# Mutations in a minibinder against a Chitinophaga outer membrane insertion signal

The starting design is a 72-residue minibinder whose three helices lie against a largely hydrophobic set of target strands. The target is a Chitinophaga sequence annotated as an outer membrane insertion C-terminal signal. Every structure and binding effect described here is computed, not measured.

Target sequence: MRMLTTLFLFTCIAAQAQDSTAKKLRFSLEGMIGVSFGNSLTAINVGGPHLKLKVGEQWSVGICALPSLFIHEGKPEPKLGLGFRVDYRRFVFLVPGYYLSNQSRWLWSYGIGYKFH

Starting design: SNEEEFMRILAELHKTIKKFGAAMRDGDAKKAKKAFKKLEKLFDELFDLGDKMGLSKEEALIRFFAYVVANQ

Here is the predicted structure of the unmutated complex.
Amino acid sequence: MRMLTTLFLFTCIAAQAQDSTAKKLRFSLEGMIGVSFGNSLTAINVGGPHLKLKVGEQWSVGICALPSLFIHEGKPEPKLGLGFRVDYRRFVFLVPGYYLSNQSRWLWSYGIGYKFH
Amino acid sequence: SNEEEFMRILAELHKTIKKFGAAMRDGDAKKAKKAFKKLEKLFDELFDLGDKMGLSKEEALIRFFAYVVANQ
């Protein structure tokens, strides 16, 4: 809880510094919470660093790192998701991957997040 | 009651967001679009009812994600 709350606050503060002008490609932090699903996998994700390219009035595509509560086979643990995102209005379509070091493989998940700023 | 309806919306959101995730995984654009349209409507309903109950959007979302953790 404290790590997610602290990350939330940091992300919200950093989002206000976001460059809003002419550049199509932006690095930013944001207030977002999401959920994604994979094979025996549920993850709750919060906003983190991301790099996105504006491709329409309300659309962006990009890559992201998502601090997450990773629940795999019923076992929760904190884990960083790395993956792809598509922003549409307040929604973020998410494709985060999580690396399982004990199995040397990536688990991919698919979901959606909501931006509340 | 408002609380019963709020829980119904949470359950429907959970079901629909899983359908969305599965459709995206399977590359089924038609199912993904259908699920997303339902999600847009369900989030609107959640936030409207939350407002009647004195909940902010953030509080309503936290309740939804807590529901997902509890019912994964």

Helix 1 covers the target's Val35, Phe37, Phe93 and Tyr110 to Ile112. Helix 2 rests on an aromatic patch including the target's Tyr88, Phe91 and Tyr114, and helix 3 reaches the target's Ile33, Ile44, Ile71 and Phe116. Each round mutates the baseline, meaning the best design so far. Residues belong to the binder unless assigned to the target.

## Round 1: Ile17Val, Val68Phe, Gln72Thr

Q: Is the variant with Ile17Val, Val68Phe and Gln72Thr predicted to bind less or more avidly than the baseline?

A: Far less avidly. Originally Ile17 in helix 1 touches the target's Val35, Phe37 and Ile112, while Val68 and the terminal Gln72 meet its Ile44 and Ile71, respectively. The variant cannot be placed reliably, and this round alone singles out no mutation.

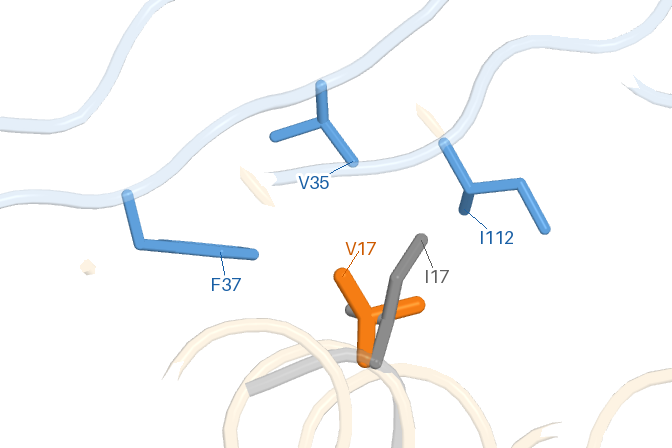
Ile17Val overlaid on the earlier pose, with the old side chain gray, the new one orange, and target Val35, Phe37 and Ile112 blue. Only one of the repeated predictions is pictured each time, with dashes for its possible hydrogen bonds; the discussion ignores those that don't recur across predictions.

## Round 2: Glu40Leu

Q: Should the Glu40Leu variant bind worse than the baseline?

A: Yes, far worse in the prediction. Glu40 in helix 2 lies against the target's Phe91. Leucine might seem a natural partner for that ring, yet no dependable complex emerges, and the contacts do not explain why.

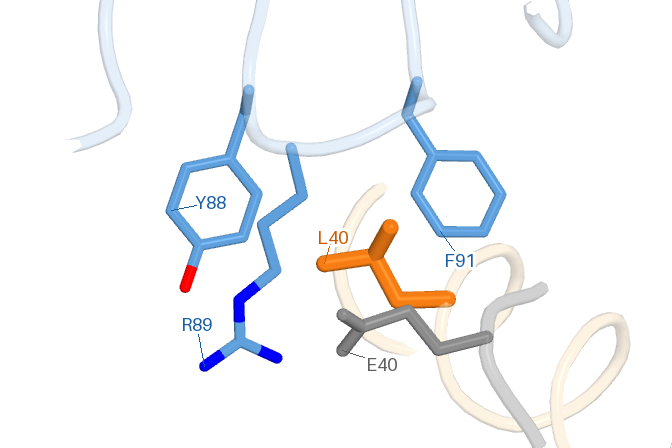
Glu40Leu beside target Tyr88, Arg89 and Phe91.

## Round 3: Glu40Gly

Q: If we introduce Glu40Gly, should we expect the binder to improve?

A: No, expect a large decline, with the binding position uncertain. Glycine offers the target's Phe91 no side chain and may loosen the helix. Since leucine also fares badly, glutamate's charge or polarity may matter.

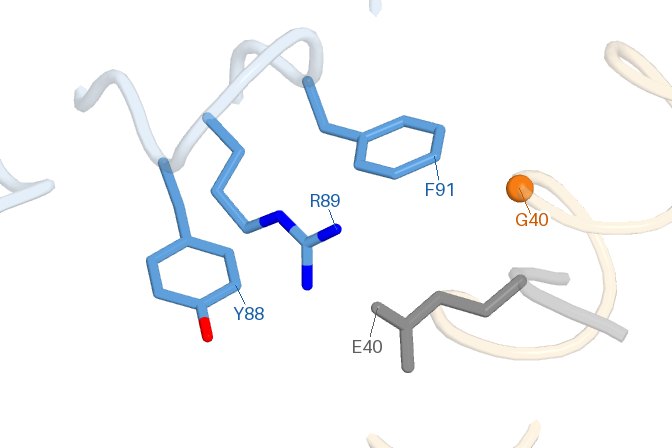
Glu40Gly beside target Tyr88, Arg89 and Phe91.

## Round 4: Phe20Asp

Q: Does Phe20Asp make predicted binding weaker or stronger?

A: Much weaker. Phe20 in helix 1 sits on the target's Phe93, Gly111 and Ile112. The variant finds no convincing fit, probably because a short, charged aspartate is costly to bury on this nonpolar patch.

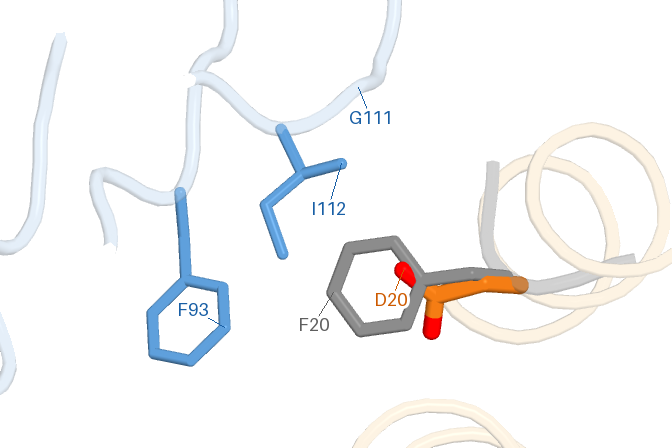
Phe20Asp overlaid on the earlier pose, with target Phe93, Gly111 and Ile112.

## Round 5: Phe36Val

Q: Would Phe36Val leave the design binding worse than the baseline?

A: Yes, it is computed to bind far worse. Phe36 in helix 2 nestles among the target's Tyr88, Phe91, Phe93 and Ile112. Valine is probably too short to span them, though there is no trustworthy structure to confirm it.

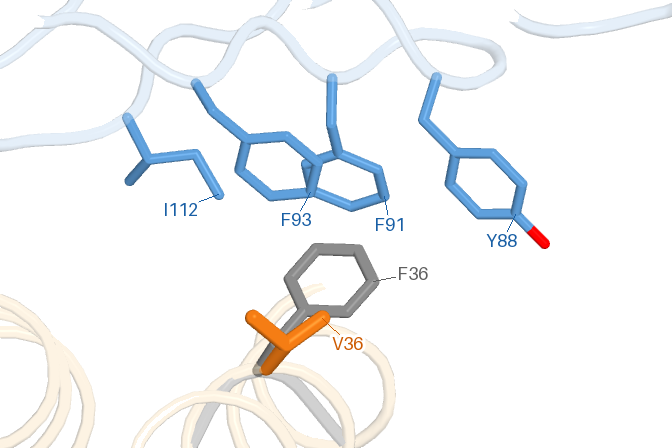
Phe36Val overlaid on the earlier pose, with target Tyr88, Phe91, Phe93 and Ile112.

## Round 6: Gly21Glu, Phe43Gln, Phe65Trp

Q: Should we expect an improvement from Gly21Glu, Phe43Gln and Phe65Trp?

A: No, expect a steep decline, so the starting design remains the baseline. Gly21 grazes the target's Tyr110, Phe43 meets its Phe91, and Phe65 covers its Ile33 to Val35 and Ile44. Added polarity or bulk could disturb these sites, but the variant's placement is unresolved.

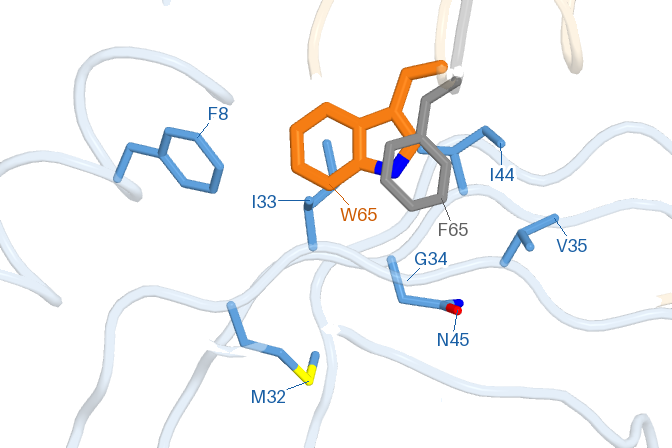
Phe65Trp overlaid on the earlier pose, near target Ile33, Gly34, Val35 and Ile44.

## Round 7: Ile17Val

Q: With Ile17Val alone, is the binder predicted to hold the target less or more avidly?

A: More avidly, and this becomes the baseline. Valine keeps the target's Val35 and Phe37 but gives up its Ile112, while Val69 gains the target's Ile71. A smaller side chain may let the helices settle better. The decline in round 1 therefore appears to involve Val68Phe, Gln72Thr or both.

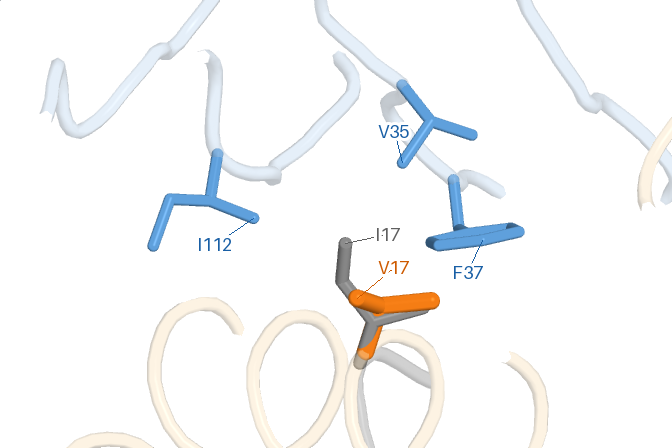
Ile17Val with target Val35, Phe37 and Ile112.

## Round 8: Phe36Val

Q: With Val17 in place, should Phe36Val bind worse than the baseline?

A: Yes, predicted binding is far worse. Of the ring's partners, valine retains only the target's Phe93, and Phe20 also loses the target's Ile112. New contacts, including a salt bridge from Glu40 to the target's Arg89, apparently cannot make up for the ring.

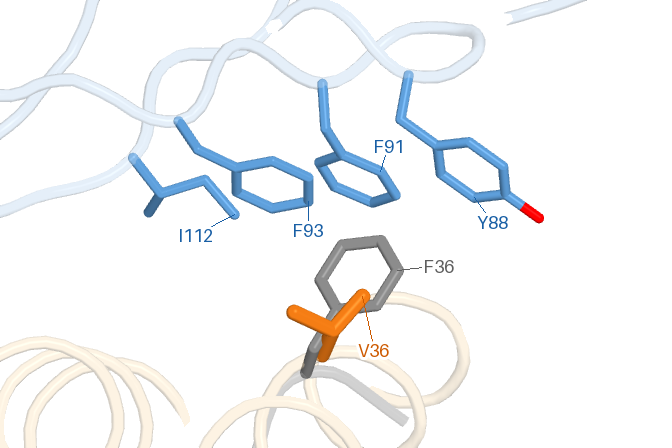
Phe36Val with target Tyr88, Phe91, Phe93 and Ile112.

## Round 9: Asp48Glu

Q: If we introduce Asp48Glu, should the binder improve?

A: No, expect no meaningful change. Neither acidic residue makes lasting contact with the target from this helix 2 position, and Asp48 stays.

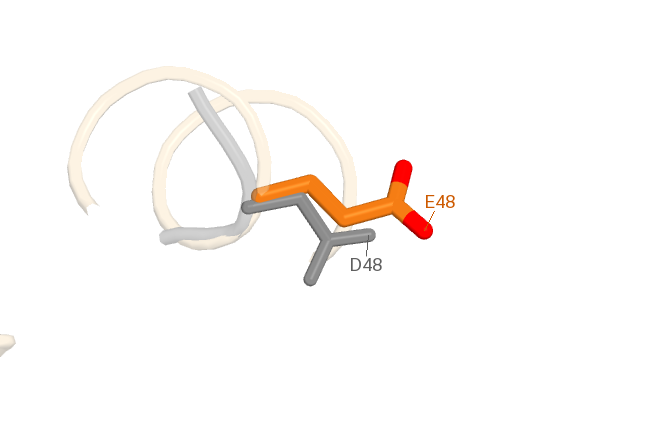
Asp48Glu, with no target residue close enough to draw.

## Round 10: Val17Tyr, Phe65Asn, Val69Phe

Q: Do Val17Tyr, Phe65Asn and Val69Phe make modelled binding less or more avid?

A: Less avid, so none is kept. Tyr17 adds packing and a backbone hydrogen bond with the target's Ile112. Phe69 trades the target's Ile44 for its Leu69 and Pro76, keeping its Ile71. Asn65, however, holds only the target's Ile44. Lost hydrophobic cover there may outweigh the gains, although the effects cannot be separated.

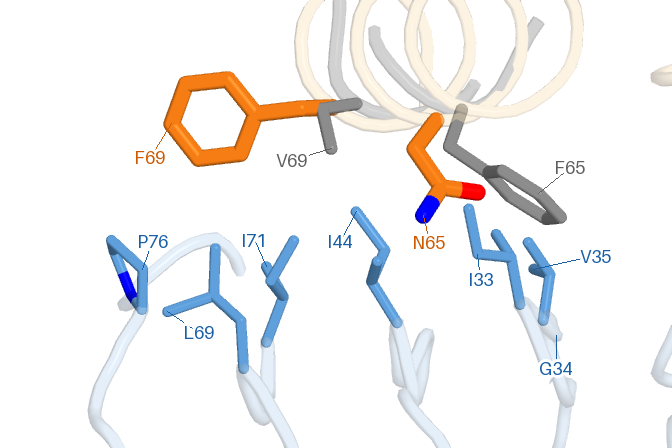
Phe65Asn and Val69Phe near target Ile33, Val35, Ile44, Leu69, Ile71 and Pro76.

## Round 11: Val17Ala, Leu49Val, Phe65Met

Q: Should the variant with Val17Ala, Leu49Val and Phe65Met bind worse than the baseline?

A: No, it is predicted to bind better, and all three mutations carry forward. Ala17 touches just the target's Phe37, flexible Met65 keeps the target's Ile33 and Ile44, and position 49 has no regular partner before or after. His14, Phe43 and Phe64 gain the target's Phe37, Tyr114 and Val35, respectively. Less bulk may let other residues approach, but the credit belongs to the combination.

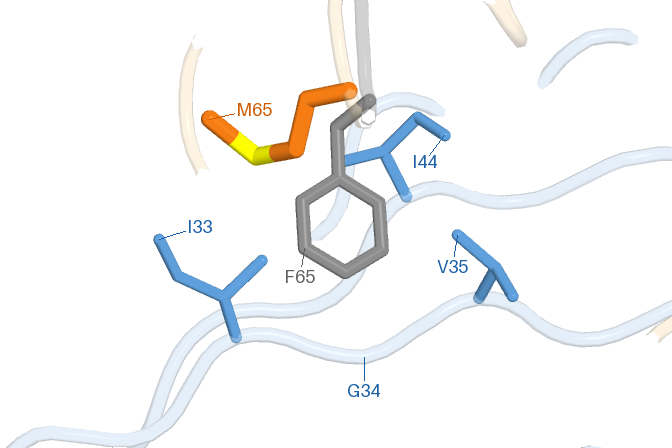
Phe65Met with target Ile33, Gly34, Val35 and Ile44.

## Round 12: Asp48Glu

Q: Can we expect Asp48Glu to improve this baseline?

A: No, expect about the same binding. The longer side chain preserves the charge and still finds no steady partner on the target, so it is not kept.

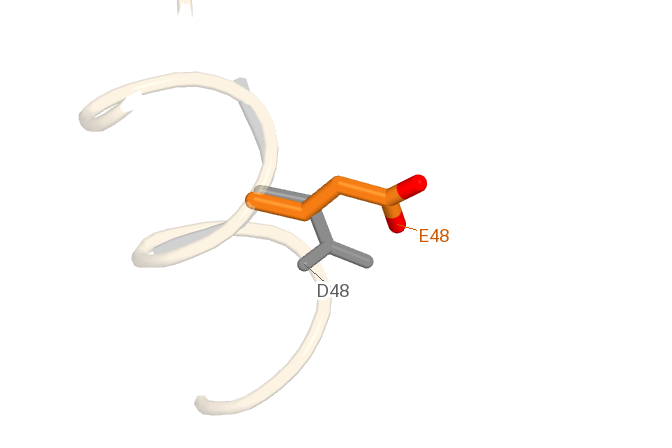
Asp48Glu, with no target residue within drawing range.

## Round 13: Phe20Gly, Met24Val, Ile62Arg

Q: Is binding predicted to be looser or tighter with Phe20Gly, Met24Val and Ile62Arg?

A: Far looser. Gly20 loses all the ring's contacts, Val24 keeps the target's Phe93 but not its Tyr110, and Arg62 lacks isoleucine's faint touch on the target's Ile33. Round 4 makes the loss of Phe20 a plausible contributor, without isolating it here.

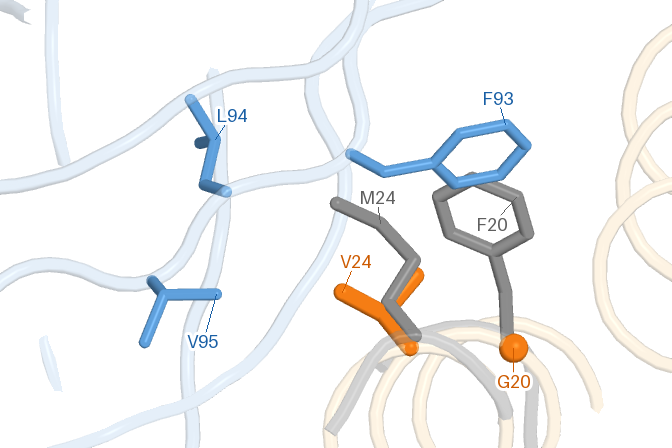
Met24Val and Phe20Gly, the old binder overlaid on the new pose, with target Phe93, Leu94 and Val95.

## Round 14: Phe43Arg

Q: Would the Phe43Arg variant bind worse than the baseline?

A: Yes, far worse as modelled. Phe43 in helix 2 bridges the target's Phe91 and Tyr114. Arginine makes no stable contact and the binder shifts, suggesting that this aromatic site suits a nonpolar ring better than a charge.

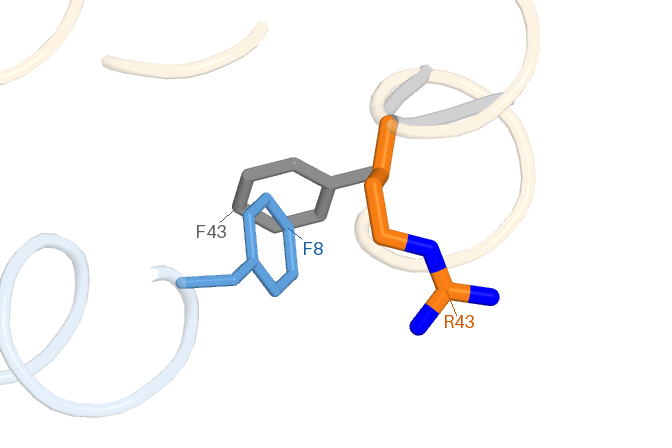
Phe43Arg, the old binder overlaid on the new pose, with target Phe8.

## Round 15: His14Ile, Gly21Lys, Phe47Trp

Q: If we introduce His14Ile, Gly21Lys and Phe47Trp, should binding improve?

A: No, expect a large drop. In the baseline, His14 leans on the target's Phe37, Gly21 skims its Tyr110 and Gly111, and Phe47 meets its Tyr114. As in round 6, a long side chain at 21 may not fit, but without a reliable complex the cause stays open.

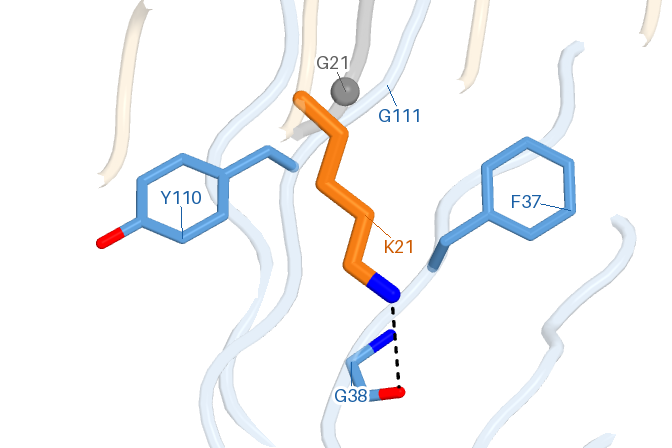
Gly21Lys with target Phe37, Gly38, Tyr110 and Gly111.

## Round 16: Leu39Tyr

Q: Is the Leu39Tyr variant computed to bind less or more avidly?

A: Far less avidly. Both side chains reach the target's Ile112 from helix 2, but with tyrosine, Met24 loses the target's Phe93 and Phe43 loses the target's Tyr114. The larger residue may disturb the surrounding fit.

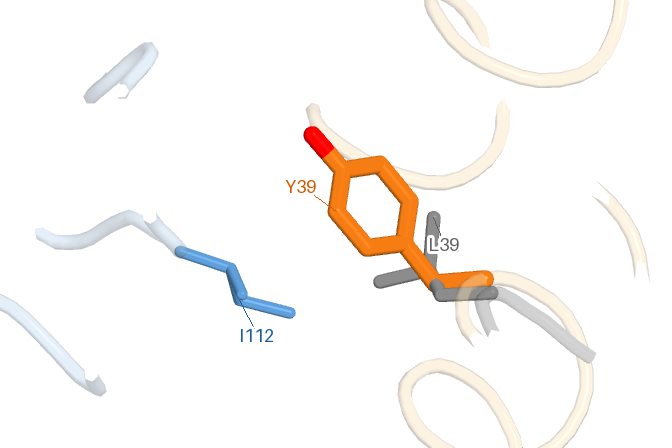
Leu39Tyr with target Ile112.

## Round 17: His14Lys, Gly21Ala, Met65Tyr

Q: Should His14Lys, Gly21Ala and Met65Tyr weaken binding relative to the baseline?

A: Yes, a large weakening is predicted. Lys14 leaves the target's Phe37, Ala21 engages that ring and the target's Tyr110, and Tyr65 keeps methionine's partners. Met24, Val68 and Gln72 lose the target's Phe93, Val35 and Thr42, respectively, though Val68 gains its Phe37. Extra bulk at 21 or 65 may prop the helices away, but neither is tested alone.

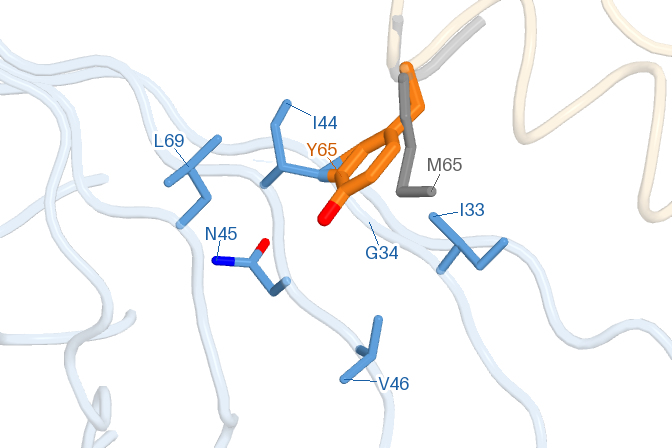
Met65Tyr near target Ile33, Gly34, Ile44 and Val46.

## Round 18: Phe36Lys, Val49Leu, Val68Ala

Q: Should we expect a better binder with Phe36Lys, Val49Leu and Val68Ala?

A: No, expect a sharp decline, with no clear binding position. Lysine puts a charge where Phe36 meets the target's aromatic cluster, and alanine shortens a side chain resting on the target's Val35 and Ile44. Either could hurt, while Val49 has no steady contact to lose.

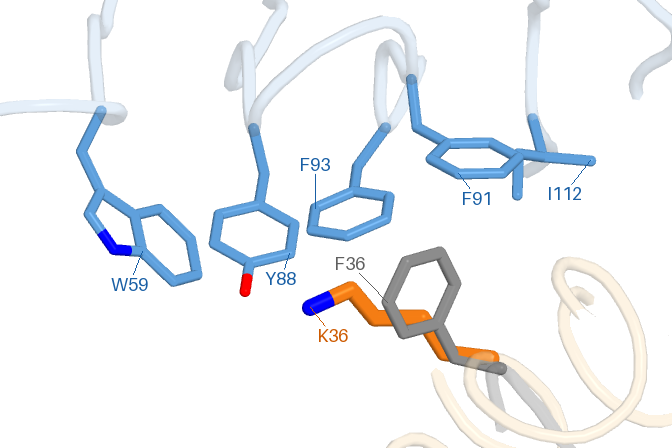
Phe36Lys overlaid on the earlier pose, near target Tyr88, Phe91, Phe93 and Ile112.

## What this target wants from a binder

The best design comes from round 11 and differs from the start by Ile17Ala, Leu49Val and Phe65Met. It is predicted to bind far better than the start, with a confidently modelled interface.

Final design: SNEEEFMRILAELHKTAKKFGAAMRDGDAKKAKKAFKKLEKLFDELFDVGDKMGLSKEEALIRFMAYVVANQ

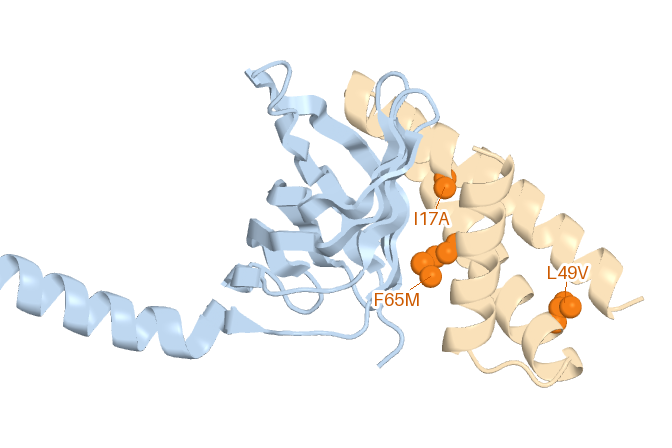
The final complex, with the target pale blue, the binder pale orange and the side chains that differ from the start as orange spheres.

The predictions favor aromatic rings at the heart of the interface: Phe20 on the target's Phe93, Gly111 and Ile112, Phe36 among its Tyr88, Phe91 and Phe93, and Phe43 between its Phe91 and Tyr114. Every smaller, polar or charged replacement tried there accompanies a large predicted loss. They also favor Leu39 over tyrosine, and Glu40 over leucine or glycine.

Around those rings, the predictions favor modest size: a small nonpolar residue at 17 and, on the evidence of combined mutations only, glycine at 21 and methionine at 65. Position 48 accepts either acidic residue. Be wary of enlarging side chains just to add contacts, since variants that do so here are predicted to bind worse despite their local gains.